The binder covers a surface built mainly from helices of an ArnR1-like winged helix-turn-helix domain-containing protein from an unclassified Methanothrix. One helix presents a patch of leucine, cysteine and isoleucine. Beside it lie a second helix bearing a tyrosine and an aspartate, a short loop, and a phenylalanine at the start of the next helix.

Target sequence: MPSRRSRDQLVCIILTICLGEGATKTKIIYDAGLNFNTVKSYLGLLIRKGLIEVVQGDLIRYKTTPKGEKALRCLKELEAIYS

Starting antibody Fv: VH: QVQLQQSDAELVKPGASVKISCKASGYTDNPNSFHWVKQKPEQGLEWIGYIVLEFGLTKYNEKFKGKATLTADKSSSTAYMQLNSLTSEDSAVYFCKMLPPDYWGQGTTLTVSS VL: DIVMTQSQKFMSTSLGNRVSVTCKASQNVNKSVAWFQQKPGQSPKTLIYSASTRQSGVPDRFTGSGSGTDFTLTINNVQSEDLAEYFCQQYYGETWTFGGGTKLEIK

Co-folded model of the target and the binder:
């Protein structure tokens, strides 16, 4: 299993990709450089925690919520401390 | 706009090590992943792994563990790949690829010659 | 590892024709497939990701289709600059893998 710090870094990656208008799952997988199952698992967690919301339309998109943006800022601050 | 500049071609002897660089410019903040891809003549493309510039987070194709070591220097926007214990099988063109955005470096030719 | 098979190593066509390059995955990869173009002496260039989404700046005569195990890159109205090798790639699995490539010749 990846370390807690590695997991936090993956969350930062996904939340960043999903800023603004959001992104489709396949775009998230491609941009993150992670495999399908890893991205699927993290998206599930982030949706349950309210950090990402699902946007319905012609294509399903995943969008970082205002709570997710706050979490992203906190995670970036913590990462800076560990560096 | 975005530019990826890889280090110059290398001619090395078997058993040596080499460190190939990939310097990025013109991109916006991230995280940005740098992927490394090996291409031998007549043999297609192999994914080696990636490193996230901002975090130093790595993932390797199992085939290349022990052969390749990926590092990064965020302050200089440069990703590195070190290849160890070189043999003729390591002679190839090595590409770096940024994602996001989706952009490829020009390639670095490595020739391992006895 | 997931094997990506491009059964045709070489294809020949004429200017203006339609050509289809195929790629078969050894297991379901959903739509996690990209297509690359590599012209002689150059770096690869991403044409398609997510099986059918064109990368910015790619002409609309390049289309991608498929899901699961069978994928196709279609080039309509083939132009002389399309002389290249075309690779598929999956990014579904733990290890990213590429097809063996298809070299397109233009008569």
């Amino acid at each position: 299993m990846p370390s807690r710090r590695s997991r936090d870094q993956l969350v930062c990656i996904i939340l960043t990709i999903c800023l603004g208008e959001g992104a489709t799952k396949t775009k998230i997988i491609y941009d993150a450089g992670l495999n399908f199952n890893t991205v699927k698992s993290y998206l599930g967690l982030l949706i349950r925690k309210g950090l990402i919301e699902v946007v319905q339309g012609d294509l399903i998109r995943y969008k970082t919520t205002p709570k997710g943006e706050k979490a992203l800022r906190c995670l970036k601050e913590l990462e800076a401390i560990y560096s | 706009q975005v530019q990826l500049q890889q280090s110059d071609a290398e001619l090395v002897k078997p058993g040596a090590s080499v460190k190939i660089s990939c310097k990025a410019s013109g991109y916006t903040d991230n995280p940005n992943s740098f992927h490394w891809v090996k291409q031998k003549p007549e043999q297609g493309l192999e994914w080696i792994g990636y490193i996230v510039l901002e975090f130093g987070l790595t993932k390797y194709n199992e085939k290349f563990k022990g052969k390749a070591t990926l590092t990064a220097d965020k302050s200089s926007s440069t990703a590195y790949m070190q290849l160890n214990s070189l043999t003729s099988e390591d002679s190839a063109v090595y590409f770096c690829k940024m994602l996001p955005p989706d952009y490829w470096g020009q390639g670095t030719t490595l020739t391992v010659s006895s | 590892d997931i094997v990506m098979t491009q059964s045709q190593k070489f294809m020949s066509t004429s200017l203006g024709n339609r050509v289809s390059v195929t790629c078969k995955a050894s297991q379901n990869v959903n739509k996690s497939v990209a297509w690359f173009q590599q012209k002689p002496g150059q770096s690869p260039k991403t044409l398609i990701y997510s099986a059918s989404t064109r990368q910015s700046g790619v002409p609309d005569r390049f289309t991608g289709s498929g899901s699961g195990t069978d994928f196709t890159l279609t080039i309509n109205n083939v132009q002389s600059e399309d002389l290249a090798e075309y690779f598929c790639q999956q990014y579904y699995g733990e290890t990213w893998t590429f097809g063996g490539g298809t070299k397109l010749e233009i008569k």

Nothing here is measured in a laboratory: the structures are computed, and each outcome is a model's judgement of the interface. Binder residues are marked HC for the heavy chain or LC for the light chain, and unmarked residues belong to the target. Numbering is sequential along each chain.

In the starting complex, HC P31, HC V52, HC F55 and HC L57 cover the helix running from Q9 to T16. CDR-H3 gathers around Y30 and D31, with LC Y49 and LC Y91 also resting against Y30, while CDR-L3 reaches across to G33, N35 and F36. Each new design is made from the best design so far and compared with it.

The first swap, HC N30D, gives a predicted loss. HC N30 in CDR-H1 only grazes T16, yet with aspartate there the model no longer places the binder with confidence. The swap adds a negative charge with little change in shape, but so faint a contact does not explain the result.

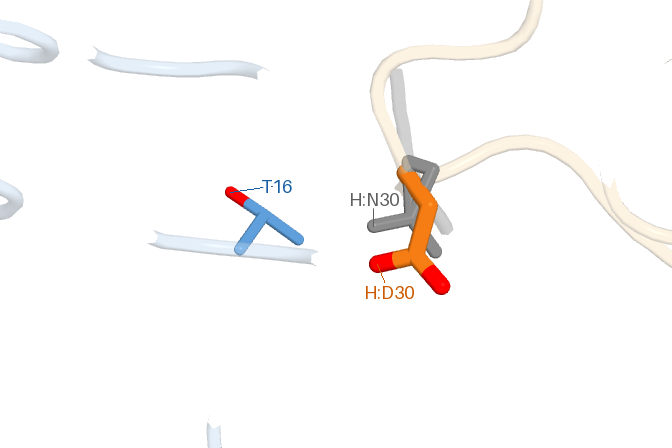
HC N30D near T16, overlaid on the earlier pose, with the old side chain in gray, the new one in orange and the target in blue. Dashes in these pictures mark polar contacts in a single prediction; only those that persist from model to model count as bonds in the text.

With HC F55M, the Fv is less likely to bind, by the model. The ring of HC F55 in CDR-H2 lies against Q9, C12, I13 and E79, and the methionine design has no reliable pose. Methionine is also hydrophobic, so the breadth and rigidity of the ring may be what this patch favors.

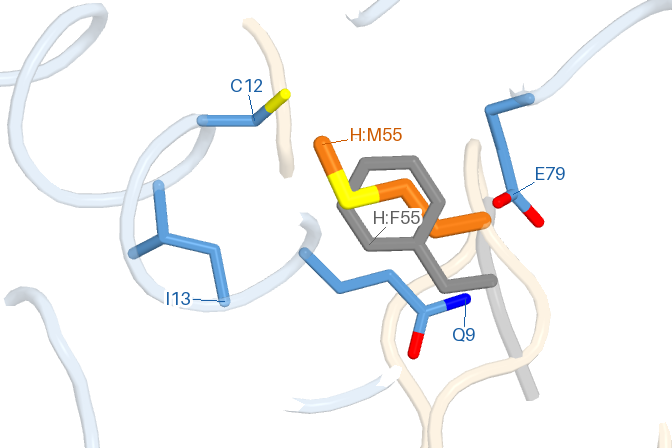
HC F55M beside Q9, C12, I13 and E79.

LC Y92M is predicted to destabilize the complex. In CDR-L3, LC Y92 rests against F36, and the two share a backbone hydrogen bond. The new design's placement is uncertain. Methionine has the backbone groups needed for the same bond, which suggests that the missing aromatic side chain is the cost.

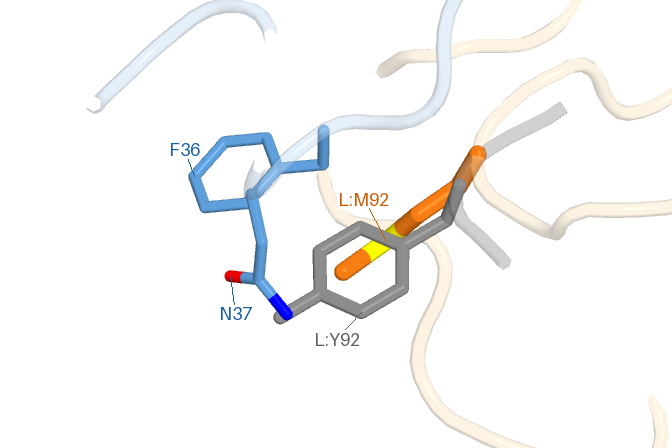
LC Y92M with F36 and N37.

Serine in CDR-H2, HC F55S, brings a predicted loss. The model cannot settle on a binding arrangement, so the new contacts are unknown. A small polar side chain probably leaves bare much of the surface that phenylalanine covers, including the hydrophobic C12 and I13.

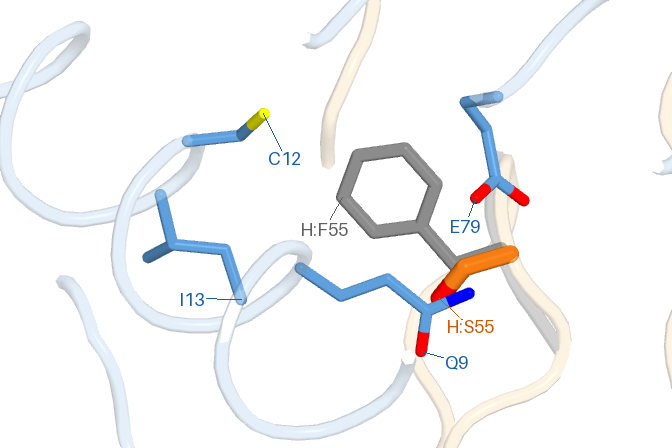
HC F55S overlaid on the earlier pose, with Q9, C12, I13 and E79.

HC V52F yields a large predicted gain and becomes the best design so far. Valine at this CDR-H2 position touches I13, whereas phenylalanine reaches both I13 and L34. Elsewhere, HC H35 gains a hydrogen bond to the G33 backbone, HC Y50 meets L34, and LC Y91 forms a backbone hydrogen bond with F36, although HC L99 loses contact with D31. The larger ring plausibly fills space between the helix and the loop, helping its neighbors settle against the target.

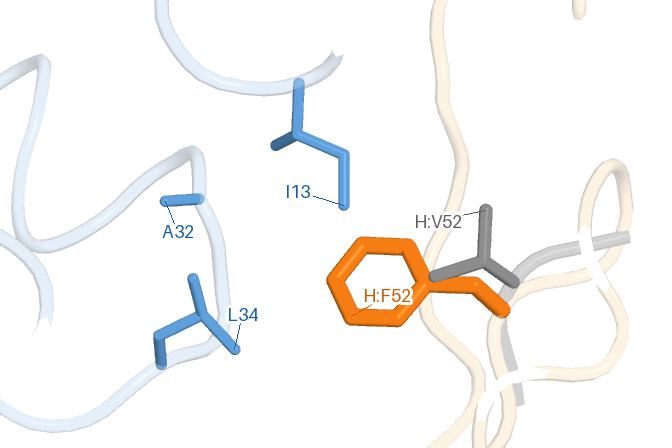
HC V52F among I13, A32 and L34.

On that background, HC P31M makes binding less likely, by the model. Proline and methionine at this CDR-H1 position both lie against I13 and T16, so the contacts leave the difference unexplained. Proline's compact ring may fit better, or its restricted backbone may hold the loop in a useful shape.

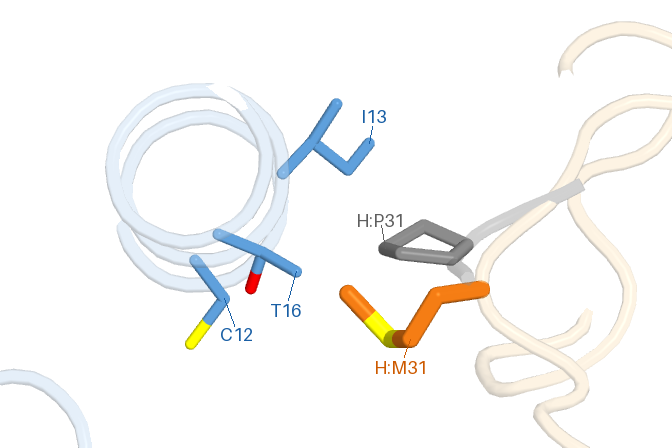
HC P31M alongside C12, I13 and T16.

The next design combines HC P100T, LC Y91I and LC Y92M, for a large predicted loss. Beforehand, HC P100 touches D31, LC Y91 lies against I29 and Y30 and bonds to the F36 backbone, and LC Y92 meets F36 and N37. Afterward there is no dependable pose. Removing two rings and a proline could disturb both packing and loop shape. LC Y92M is unfavorable alone in the starting design, but its share here cannot be separated.

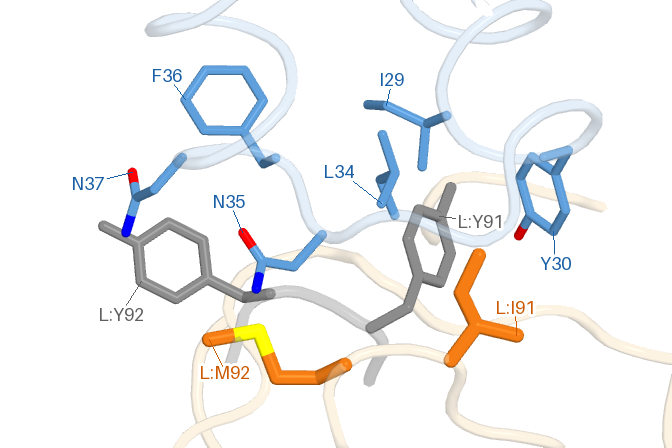
LC Y91I and LC Y92M with I29, Y30, L34, N35, F36 and N37.

Together, LC S32A, LC Y91F and LC E94D are predicted to stabilize the complex, and all three are carried forward. LC S32 skims F36, while alanine makes no lasting contact. LC F91 keeps the packing against I29 and Y30 without the backbone bond to F36. LC D94 hydrogen bonds to N35, which glutamate only brushes in the preceding best, and HC L99 regains D31. The shorter acid may suit N35, but no single swap can take the credit.

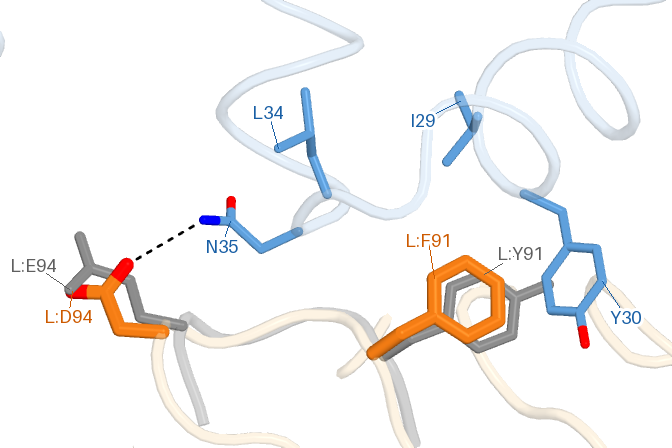
LC Y91F and LC E94D with I29, Y30, L34 and N35.

LC K31S leaves predicted binding about the same and is not kept. The CDR-L1 lysine has no stable contact with the target, and serine just brushes F36. A hydrogen bond from LC T53 to T26 and packing between LC W96 and L34 appear, without any clear net benefit.

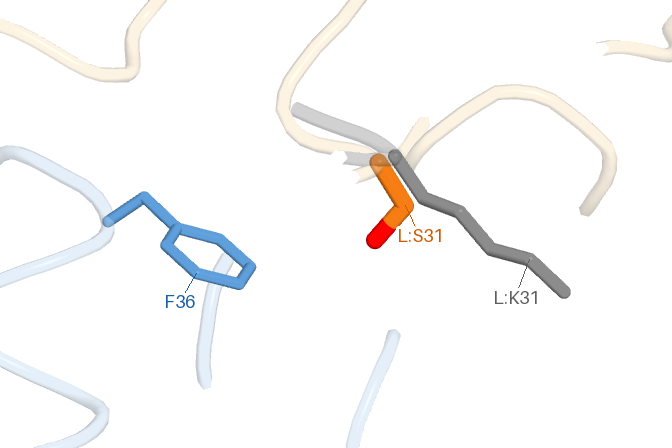
LC K31S near F36.

HC L99E makes the Fv much less likely to bind, by the model. The CDR-H3 leucine sits against Y30 and D31, and the glutamate design cannot be placed reliably. A likely reason is that it gives up hydrophobic contact with the tyrosine while bringing a negative charge close to the aspartate.

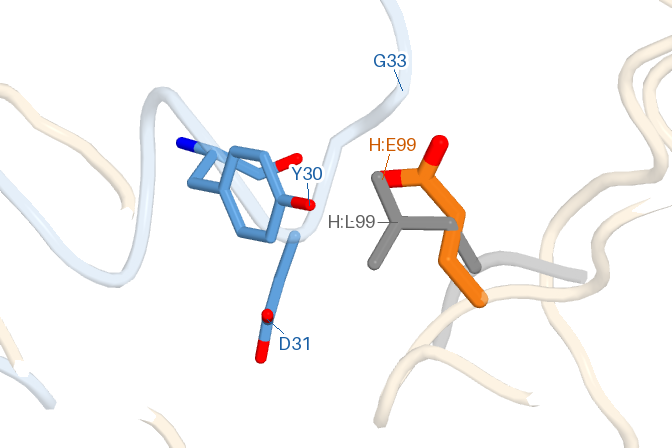
HC L99E overlaid on the earlier pose, with Y30, D31 and G33.

Combining HC F55L, HC L99R and LC F91I is predicted to destabilize the complex severely. In the best design so far, HC F55 meets Q9, I13 and E79, HC L99 meets Y30 and D31, and LC F91 meets I29 and Y30. No trustworthy pose remains after the swaps. Arginine could in principle pair with D31, but this design alters packing on two helices at once, and the cause cannot be assigned to one position.

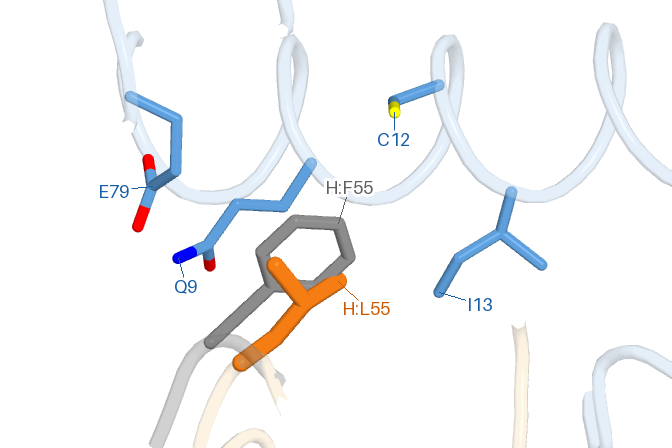
HC F55L with Q9, C12, I13 and E79.

LC N30D produces a predicted gain and joins the best design so far. Both asparagine and aspartate at this CDR-L1 position rest against F36, so the contacts do not account for the improvement. The added negative charge may suit the local electrostatics or the conformation of the loop.

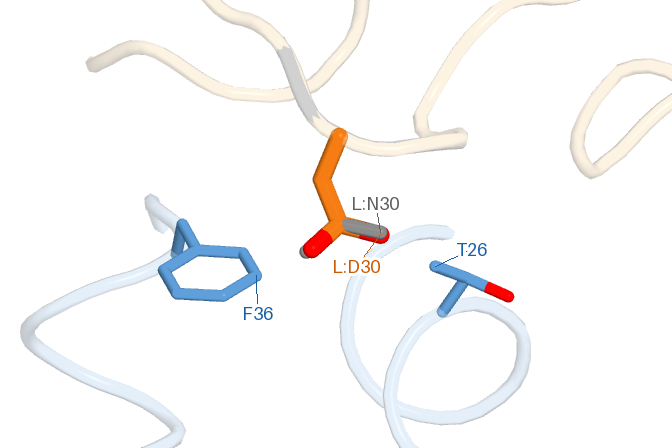
LC N30D with T26 and F36, the old binder overlaid on the new pose.

For LC S50H, the result is a large predicted loss. The CDR-L2 serine hydrogen bonds to T26. Histidine instead presses against T26 and K27 and bonds to the K27 backbone, while LC Y49 loses its contact with Y30. The bulkier ring seems to make its new contacts at the expense of a better arrangement around Y30.

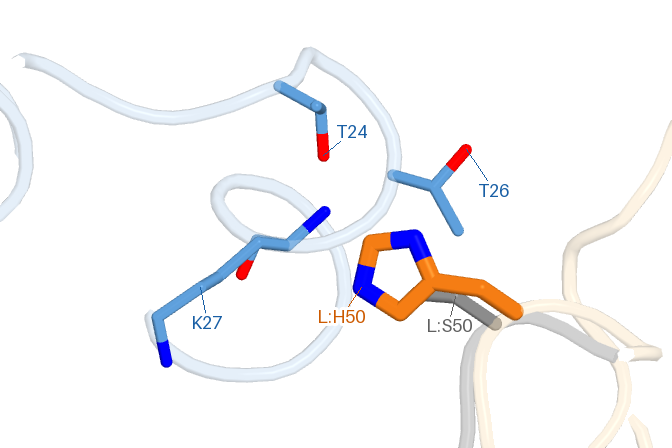
LC S50H beside T24, T26 and K27.

A design with HC P31L, HC P100N and LC G93T is far less likely to bind, by the model. Direct contacts change little: HC L31 still meets I13 and T16, HC N100 grazes K27 as well as D31, and LC T93 skims N35 as glycine does. However, HC Y50 loses its bond to the G33 backbone and HC D102 its packing against Y30. Replacing two prolines and a glycine may reshape the loops, though the individual effects are unresolved.

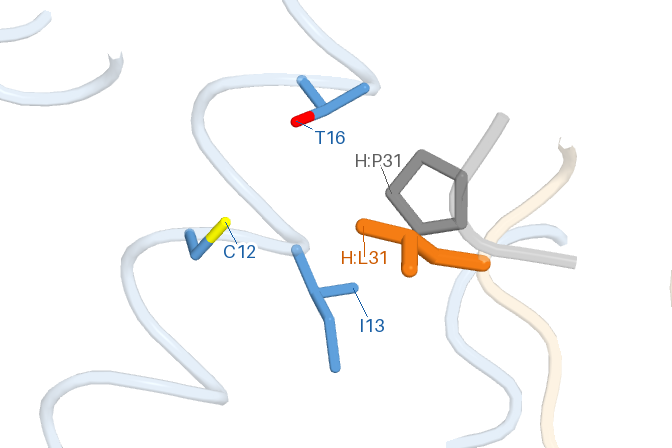
HC P31L alongside C12, I13 and T16.

HC F55R comes out as a predicted loss. Arginine keeps contact with Q9 and E79 and forms a salt bridge with the latter, but it no longer covers C12 and I13. The charge pair apparently does not repay the lost hydrophobic packing. As with methionine and serine, the comparison points to a preference for the ring.

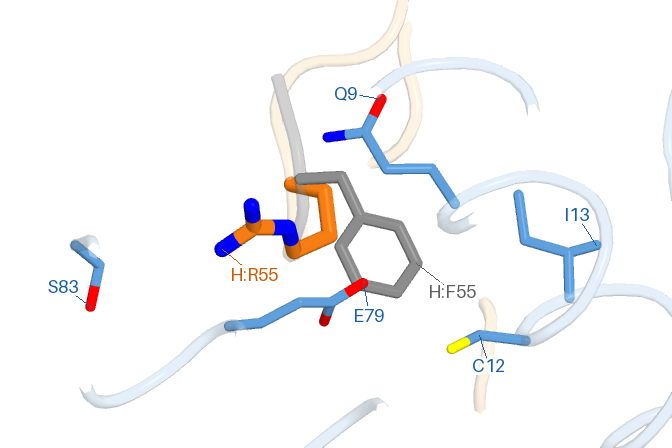
HC F55R with Q9, C12, I13, E79 and S83.

The swap HC P31K is predicted to destabilize the complex greatly. Lysine retains T16, loses I13 and brings its positive charge near K76. HC E54 gains a salt bridge to K76 and HC P100 settles against D31, but HC Y50 loses its bond to G33, HC F52 its contact with A32, and LC D94 its packing against N35. Charge repulsion may add to the cost of removing proline, already suggested by methionine.

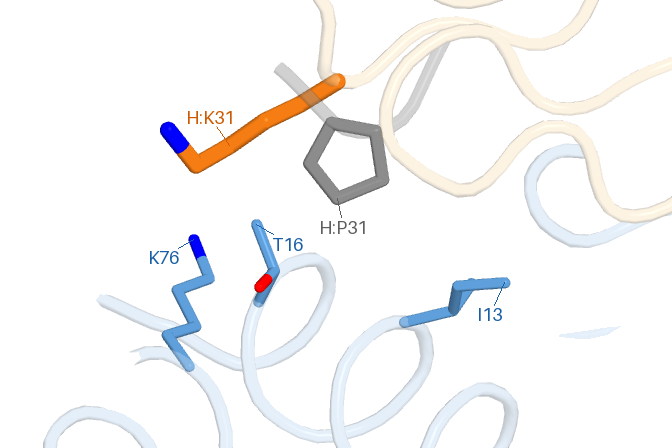
HC P31K with I13, T16 and K76.

LC Y92L leads to a large predicted loss. Leucine preserves both the backbone hydrogen bond and the packing with F36, but neighboring LC D30 loses its own contact with that residue. Taken with the methionine result, this suggests that tyrosine shapes the site around F36 in a way these nonaromatic side chains do not.

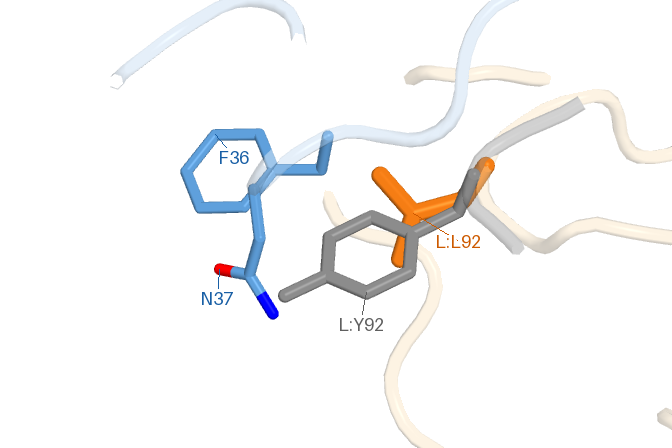
LC Y92L with F36 and N37.

The best design overall carries HC V52F, LC N30D, LC S32A, LC Y91F and LC E94D. It shows a large predicted gain over the start, and its interface is modelled with confidence.

Final sequence: VH: QVQLQQSDAELVKPGASVKISCKASGYTDNPNSFHWVKQKPEQGLEWIGYIFLEFGLTKYNEKFKGKATLTADKSSSTAYMQLNSLTSEDSAVYFCKMLPPDYWGQGTTLTVSS VL: DIVMTQSQKFMSTSLGNRVSVTCKASQNVDKAVAWFQQKPGQSPKTLIYSASTRQSGVPDRFTGSGSGTDFTLTINNVQSEDLAEYFCQQFYGDTWTFGGGTKLEIK

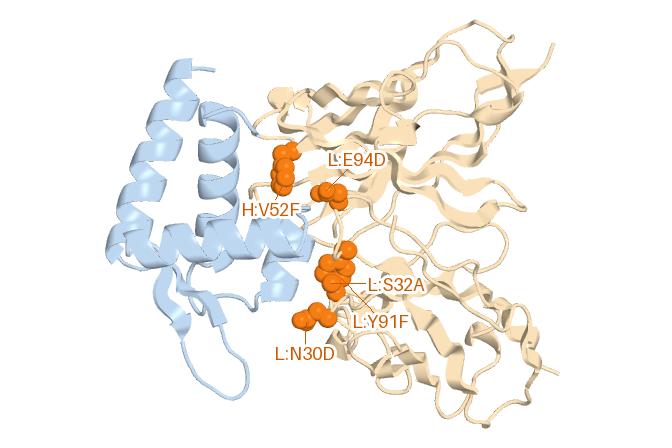
The whole final complex, with the target in pale blue, the binder in pale orange and side chains that differ from the start as orange spheres.

The predictions favor aromatic cover over the helix around I13, with phenylalanine at HC 52 and HC 55, flanked by proline at HC 31. HC V52F is the only swap that gives a large predicted gain alone. Around Y30, they favor leucine at HC 99, an aromatic ring at LC 91 and a small hydrogen-bonding side chain at LC 50 for T26. HC K97, HC D102 and LC Y49 also engage Y30, though no swap tests them. At F36 and N35, the preferred set is tyrosine at LC 92 with aspartate at LC 30 and LC 94. The evidence for LC 91 and LC 94 comes only from combined swaps.

The same predictions argue against giving up the rings at HC 55 or LC 92, placing lysine at HC 31 or an acid at HC 30 or HC 99, and enlarging LC 50 to histidine. On this surface, a new salt bridge or hydrogen bond is not expected to help when it costs the packing around I13 or Y30.